Engineer: The target is an ABC transporter substrate-binding protein from the Acinetobacter calcoaceticus/baumannii complex: AWESAICVNKVELEKRKLPIPKTWEVLTNPNYKNLIVMPNPASSGTGYLDVTAWMQIWGEKQAWDYMQALDQNISQYPHSGSKPCKRAAQGEIPIGISFGYPA

The starting nanobody, numbered sequentially along its chain, is: EVQLAESGGGLVEPGGSLRLSCAASGRISSIYIMGWGRQAPGKQRELVATIDTDGDTNYVDSVKGRFTISRDNAKNTVYLQMNSLKPEDTAVYYCNAVTDRSPTRFTESWGQGTQVTVSS

Predicted structure:
């Protein structure tokens, strides 16, 4: 089953004195600048599904507004859907985005 | 511009199988993601499966284990093998393609749709 859409390295967040994000919306806070890795929505099915899920939840305009705001905090958009969470687990960045429906 | 042509829809009994096909033409070198969505009566269209250029696939939970997306690069064709079909799978199924490389803006192309009806 698909579990979580946000992968967090708690140690890396603690080093930076940053809170654990609890919602999608807080990821747009500038305190997370360059600390998030997301699969490229235009070339990774995982990233594409994330954006389309946001469209279903918030509507098309709001999802694109969110993506535009989130972009300011994204350090890399890898093609692979699995790299963001792997990089978070390895401590390369504190936050990786994966695919999942919000519960 | 990318053109998408679906085929393979029809009427099938619960538990049955169908294989949908989608042939892509036009500016196919710009396609990075292909997929299938569906729209049931009175509902929003939802993506159900995707496949990217590396062959990586994704499925929504409601179809995982029952549907398989695949790609034949020689024919520029994407398939959706649908097994163990249920009445709730009844929908118009649309092929789609994503062609823009921008992570904060992409362009979707959608086909005309093919009807799948699961009824006894």
């Amino acid at each position: 089953a698909w579990e979580s859409a946000i992968c967090v390295n708690k140690v890396e967040l603690e080093k930076r004195k940053l809170p654990i994000p609890k919602t999608w919306e807080v990821l747009t806070n500038p305190n997370y600048k360059n600390l998030i890795v997301m699969p490229n929505p235009a070339s990774s099915g995982t990233g594409y599904l994330d954006v389309t899920a946001w469209m279903q939840i918030w509507g098309e305009k709001q999802a694109w507004d969110y993506m535009q705001a989130l972009d300011q905090n994204i350090s890399q958009y890898p093609h692979s859907g699995s790299k963001p969470c792997k990089r978070a687990a390895q401590g390369e960045i504190p936050i990786g985005i994966s695919f999942g429906y919000p519960a | 511009e990318v053109q998408l042509a679906e085929s393979g829809g029809g009427l099938v009994e619960p538990g049955g199988s169908l294989r949908l096909s989608c042939a892509a033409s036009g500016r196919i070198s710009s396609i990075y993601i292909m997929g299938w969505g569906r729209q049931a009566p009175g509902k929003q269209r939802e993506l159900v499966a995707t496949i990217d250029t590396d062959g990586d696939t994704n499925y929504v939970d409601s179809v995982k284990g029952r549907f398989t997306i695949s790609r034949d690069n020689a024919k520029n064709t994407v398939y959706l093998q649908m097994n163990s079909l249920k009445p709730e799978d009844t929908a118009v199924y649309y092929c789609n393609a994503v062609t823009d490389r921008s992570p904060t803006r992409f362009t979707e192309s959608w086909g005309q749709g093919t009807q799948v009806t699961v009824s006894s």

Analyst: All structures and outcomes here are computed predictions, untested by experiment.

Engineer: What happens on swapping the binder's aspartate 52 to phenylalanine, in CDR2?

Analyst: That is predicted to destabilize the complex greatly. Asp52 only grazes target Ser43, Ser44, Gly45 and His79, and with phenylalanine the binder has no reliable placement. A bulky ring may not fit so near the target's backbone.

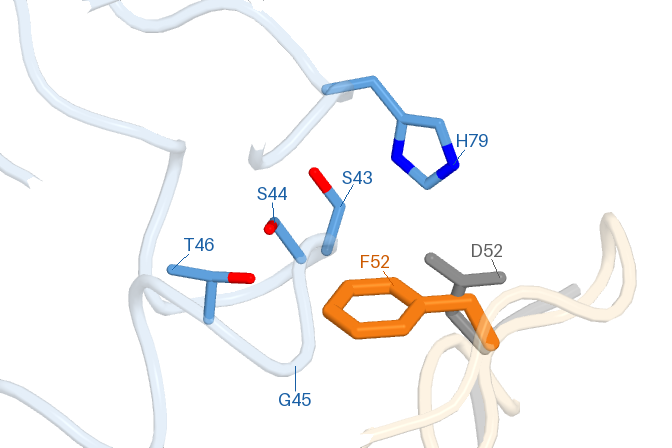
Aspartate 52 to phenylalanine overlaid on the earlier pose, with the old side chain gray, the new one orange and target residues, including Gly45 and His79, blue. Each close-up shows one of several predicted models, with close polar atoms joined by dashes; the text counts only contacts that most of the models share.

Engineer: What about isoleucine 33 to valine, aspartate 54 to serine and asparagine 96 to aspartate, one in each CDR?

Analyst: Predicted affinity is lower, and the pose is uncertain. Binder Ile33 originally rests against target Ala42, Ser43, Ser44 and Tyr48, while Asn96 hydrogen-bonds to that tyrosine and Asp54 has no steady partner. Less packing or a new charge near Tyr48 could be responsible.

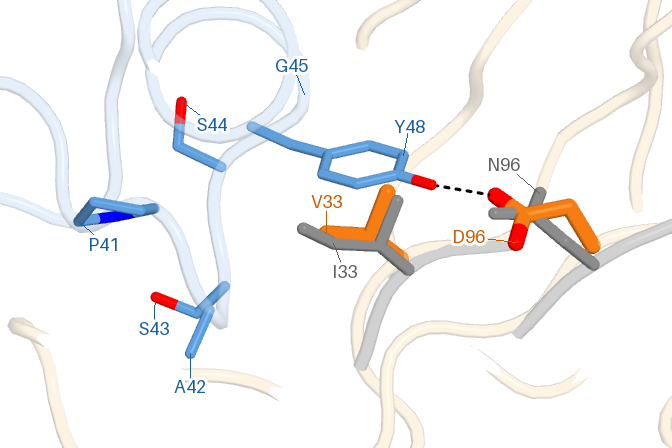
Isoleucine 33 to valine and asparagine 96 to aspartate, near target Ser43 and Tyr48.

Engineer: And asparagine 96 to aspartate, proline 103 to leucine and phenylalanine 106 to proline, all in CDR3?

Analyst: This design is predicted to bind far more weakly, with no dependable pose. Binder Phe106 normally sits among target Pro41, Ala42, Tyr48, Val51 and Trp64, and binder Pro103 meets Pro41 and Tyr77. Removing the ring from that hydrophobic patch is a plausible cause, though the other swaps may contribute.

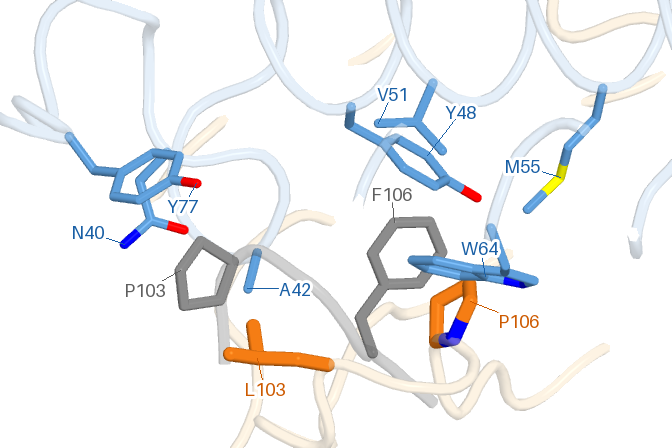
Phenylalanine 106 to proline and proline 103 to leucine, overlaid on the earlier pose near target Tyr48, Trp64 and Tyr77.

Engineer: How does proline 103 to lysine do alone?

Analyst: It is predicted to be neutral. Lysine only brushes target Pro41 and Tyr77, where proline packs, but binder Arg105 gains contact with target Trp64, and binder Phe106 with Met55. These shifts may offset each other. The starting sequence remains the working design.

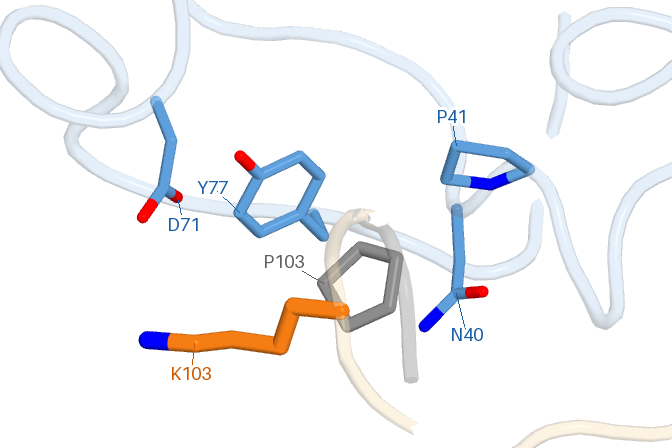
Proline 103 to lysine, beside target Pro41 and Tyr77.

Engineer: What of aspartate 52 to threonine, with valine 98 to isoleucine and aspartate 100 to tyrosine in CDR3?

Analyst: The set is predicted to be strongly deleterious. Binder Val98 lies against target Ala42 and Tyr48, while both aspartates touch the target only lightly. Larger side chains might crowd Ala42, but there is no trustworthy pose to show it.

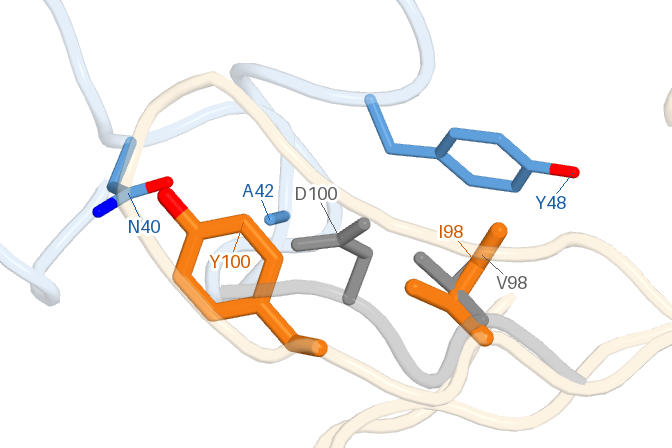
Valine 98 to isoleucine and aspartate 100 to tyrosine, overlaid on the earlier pose near target Ala42 and Tyr48.

Engineer: Take asparagine 58 to leucine in CDR2, with serine 102 to phenylalanine and threonine 104 to tyrosine in CDR3.

Analyst: That design is predicted to bind more weakly. Beforehand, binder Asn58 contacts target Leu49, Ser102 skims target Ala42, and Thr104 meets target Met67 and Asp71. The swaps add hydrophobic bulk, but the new placement is too uncertain to reveal which is unwelcome.

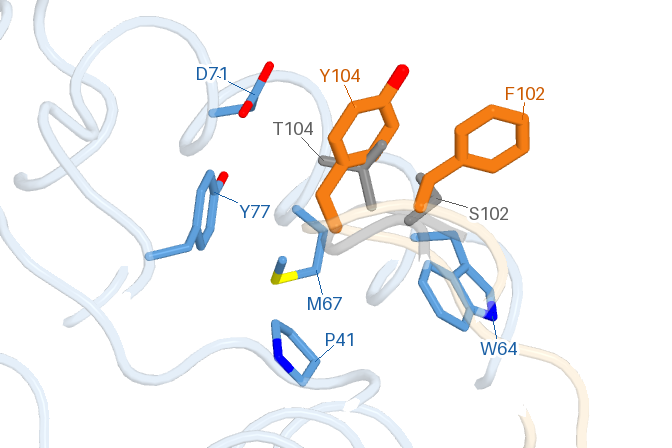
Threonine 104 to tyrosine and serine 102 to phenylalanine, with target Met67, Asp71 and Tyr77.

Engineer: And aspartate 100 to proline with threonine 104 to isoleucine?

Analyst: Predicted affinity is much higher, and this becomes the working design. Binder Ile104 packs against target Pro41, Asp71 and Tyr77, while Pro100, like the aspartate, only grazes target Ala42. Binder Pro103 trades its Tyr77 contact for a backbone hydrogen bond to target Asn40, Arg105 reaches target Trp64, and Ile33 shifts from target Ala42 to Gly45. Isoleucine may suit the neighboring rings and proline may stiffen the loop, but their contributions cannot be separated.

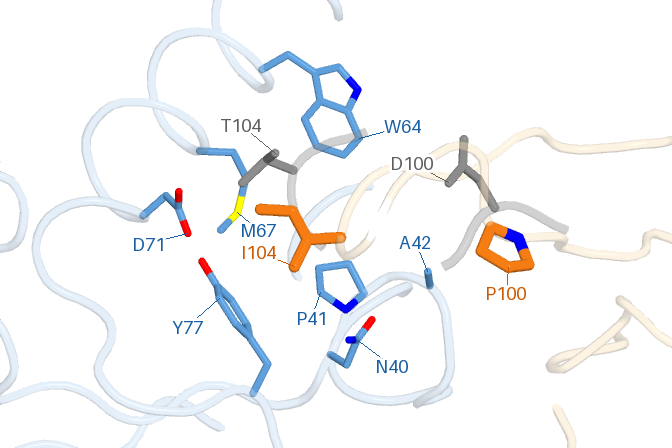
Threonine 104 to isoleucine and aspartate 100 to proline, with target Asn40, Pro41, Ala42 and Tyr77.

Engineer: What does tyrosine 32 to arginine do in CDR1?

Analyst: It is predicted to stabilize the complex, and it is carried forward. Either side chain lies against target Ser43. Elsewhere, binder Pro100 settles onto target Ala42, and Ile104 loses target Asp71. Arginine shows no new polar bond, so the contacts do not clearly explain the gain.

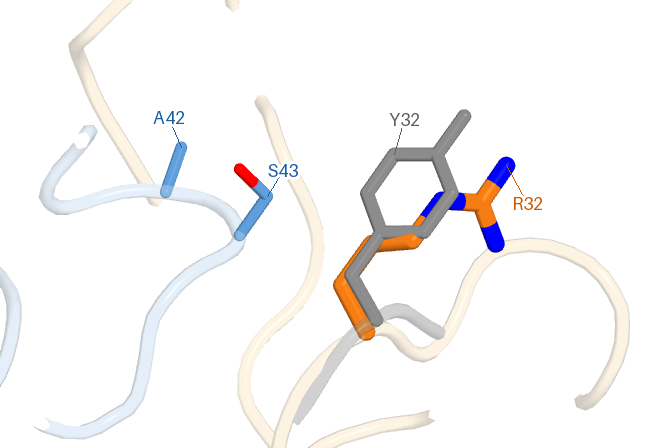
Tyrosine 32 to arginine, beside target Ala42 and Ser43.

Engineer: How about aspartate 52 to asparagine, asparagine 58 to serine and serine 102 to alanine?

Analyst: Predicted affinity is about the same, so the working design stays. Binder Asn52 hydrogen-bonds to the backbone of target Ser43 and His79. Binder Asn58 by now bonds to target Thr46; serine keeps that link and adds one to its backbone, but gives up target Leu49. Position 102 stays peripheral. Even with further bonds elsewhere, to target Gln56 and Gly81, nothing is gained, perhaps because polar groups must shed water to form them.

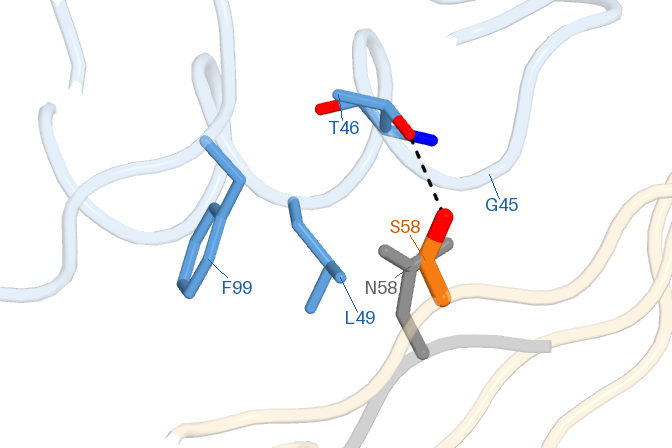
Asparagine 58 to serine, near target Thr46 and Leu49.

Engineer: And arginine 105 to serine with phenylalanine 106 to methionine, in CDR3?

Analyst: The pair is predicted to be deleterious. Both positions lose target Trp64. Methionine still reaches target Pro41, Ala42 and Tyr48, but not Val51 or Met55, and the loop's backbone bond to target Asn40 disappears. Despite some new packing nearby, the smaller side chains seem to cover this hydrophobic patch less well.

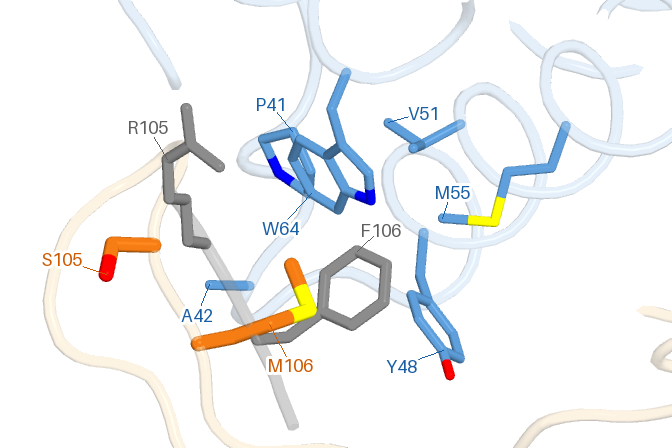
Phenylalanine 106 to methionine and arginine 105 to serine, with target Tyr48, Val51, Met55 and Trp64.

Engineer: What about aspartate 54 to glutamate, proline 103 to threonine and phenylalanine 106 to tyrosine?

Analyst: This design is predicted to bind more tightly and becomes the working design. In CDR2, the longer Glu54 reaches target His79, where aspartate has no lasting contact, and binder Asp52 and Asp56 gain hydrogen bonds to the backbone of target Gly45 and Gly81. Binder Thr103 preserves the backbone bond to Asn40. Tyr106 keeps target Pro41, Ala42, Tyr48 and Trp64, though not Val51 or Met55. Better CDR2 anchoring may explain the gain, but no swap is isolated.

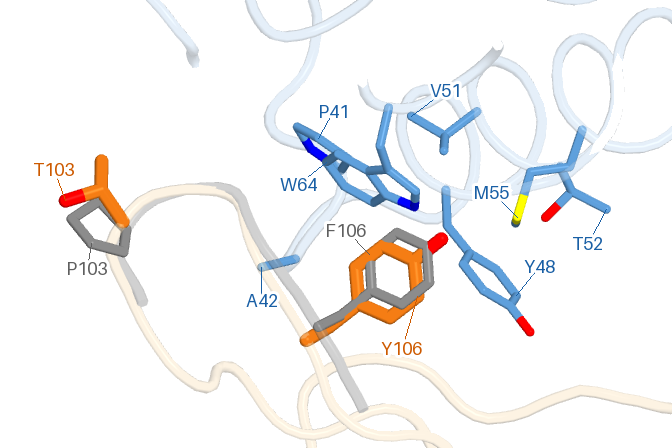
Phenylalanine 106 to tyrosine and proline 103 to threonine, with target Pro41, Tyr48 and Trp64.

Engineer: Consider aspartate 52 to threonine and aspartate 56 to proline, both in CDR2.

Analyst: Predicted affinity is far lower, and no convincing pose emerges. The swaps replace the residues that bond to the backbone of target Gly45 and Gly81. Branched threonine and rigid proline probably cannot reproduce that geometry.

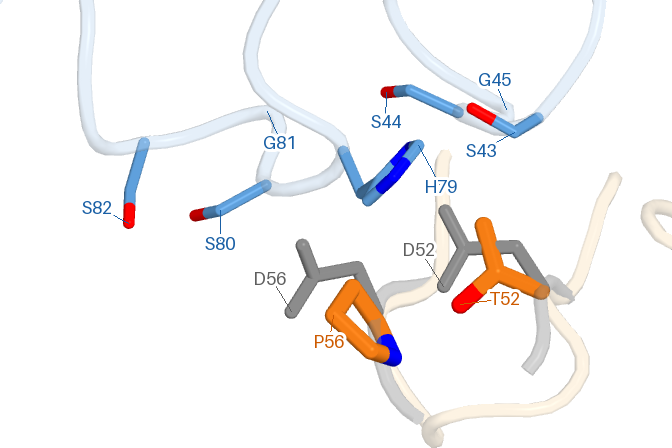
Aspartate 52 to threonine and aspartate 56 to proline, overlaid on the earlier pose near target Gly45 and Gly81.

Engineer: What does threonine 103 to lysine do?

Analyst: The swap is predicted to be neutral and is not kept. Lysine adds packing against target Tyr77 and retains the bond to target Asn40. That bond uses the binder's backbone, which may be why the side chain can vary.

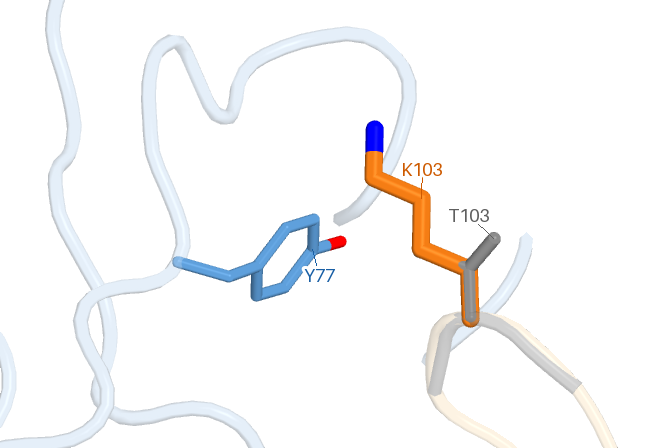
Threonine 103 to lysine, beside target Tyr77.

Engineer: And tyrosine 59 to methionine, in CDR2?

Analyst: Predicted affinity is essentially unchanged, and tyrosine stays. It only skims target Phe99, while methionine makes equally faint contact with target Trp2, suggesting that this position contributes little.

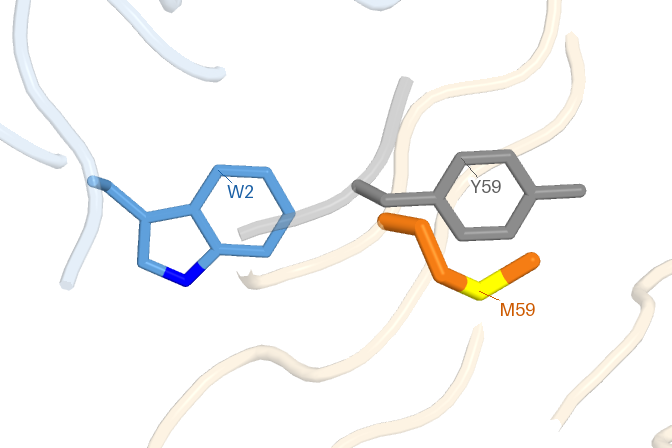
Tyrosine 59 to methionine, near target Trp2.

Engineer: How do arginine 32 to lysine, asparagine 58 to methionine and arginine 105 to lysine fare?

Analyst: Together they are predicted to destabilize the complex. The lysines keep the contacts with target Ser43 and Trp64. Methionine lies against target Thr46, Leu49 and Phe99 but lacks asparagine's hydrogen bond to Thr46. Binder Asp52, Glu54 and Asp56 also lose their holds on the target, so the added packing may come at the cost of displacing CDR2.

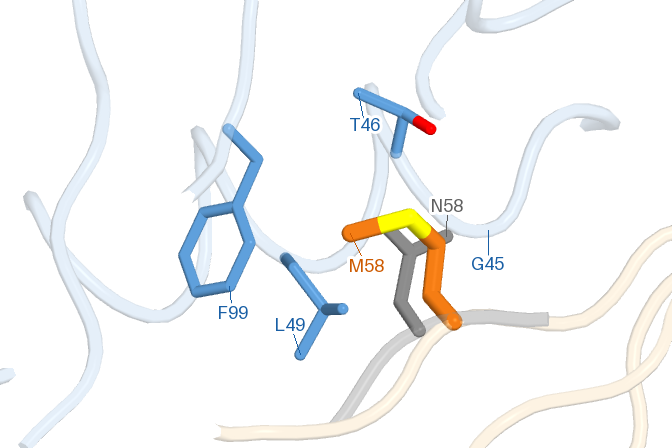
Asparagine 58 to methionine, with target Thr46, Leu49 and Phe99.

Engineer: What about isoleucine 33 to phenylalanine with tyrosine 59 to phenylalanine?

Analyst: That is predicted to be strongly deleterious. Binder Phe33 meets the same target residues as isoleucine, Ser43, Ser44, Gly45 and Tyr48, and position 59 remains marginal. However, binder Thr50 moves from target Tyr48 to Gly45, and the links to target His79 and Gly81 vanish. The larger ring at 33 may wedge CDR2 away.

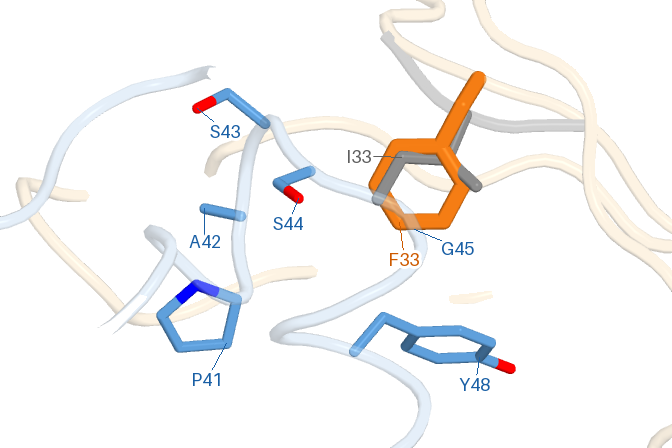
Isoleucine 33 to phenylalanine, against target Ser43, Ser44, Gly45 and Tyr48.

Engineer: And arginine 32 to tyrosine, asparagine 58 to arginine and valine 98 to isoleucine?

Analyst: The design is predicted to bind much more weakly, with no reliable pose. It reverses the favorable swap beside target Ser43, puts a long charged residue by target Thr46 and Leu49, and enlarges a side chain resting on target Tyr48. Any of these could contribute.

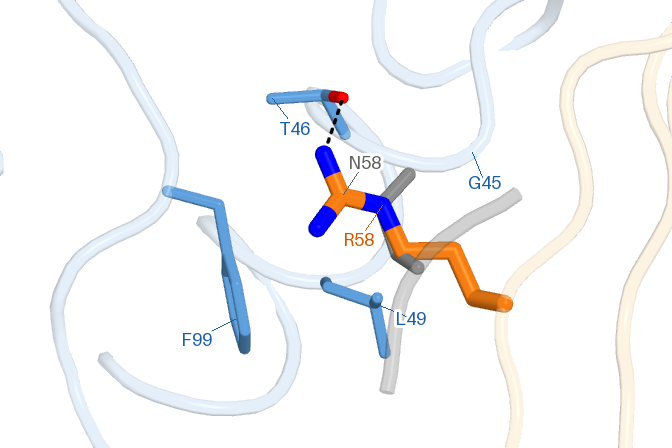
Asparagine 58 to arginine, near target Thr46, Leu49 and Phe99.

Engineer: Which design is best overall?

Analyst: The one combining tyrosine 32 to arginine, aspartate 54 to glutamate, aspartate 100 to proline, proline 103 to threonine, threonine 104 to isoleucine and phenylalanine 106 to tyrosine. Its predicted affinity is far higher than at the start, and its interface is confidently modelled.

Its sequence is: EVQLAESGGGLVEPGGSLRLSCAASGRISSIRIMGWGRQAPGKQRELVATIDTEGDTNYVDSVKGRFTISRDNAKNTVYLQMNSLKPEDTAVYYCNAVTPRSTIRYTESWGQGTQVTVSS

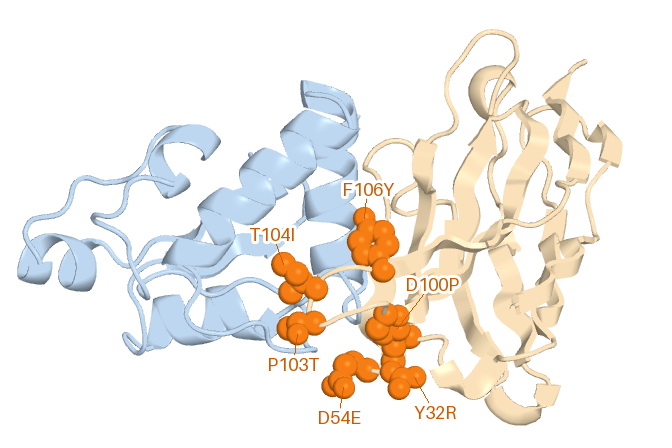
The final complex, with the target pale blue, the binder pale orange and side chains that differ from the start as orange spheres.

Engineer: So what does this target want from a binder?

Analyst: The predictions favor a close fit around target Tyr48. Binder Ile33, Leu47, Thr50 and Val98 pack around it, while Asn96 and Glu108 supply hydrogen bonds. In CDR3 they favor an aromatic residue at 106, reaching target Tyr48 and Trp64, and Pro100 paired with a hydrophobic Ile104 near target Pro41 and Tyr77. In CDR1, arginine is preferred to tyrosine at 32.

CDR2 does best with polar side chains: Asp52 and Asp56 bonding to the target's backbone, Glu54 reaching target His79, and a small hydrogen-bonding residue at 58 facing target Thr46. Binder positions 59 and 103 tolerate some variation.

The predictions disfavor phenylalanine at 52. They also disfavor designs with a ring at 33, threonine at 52, a hydrophobic or long residue at 58, aspartate at 96, isoleucine at 98 or no ring at 106, although each of those warnings rests on swaps made in combination.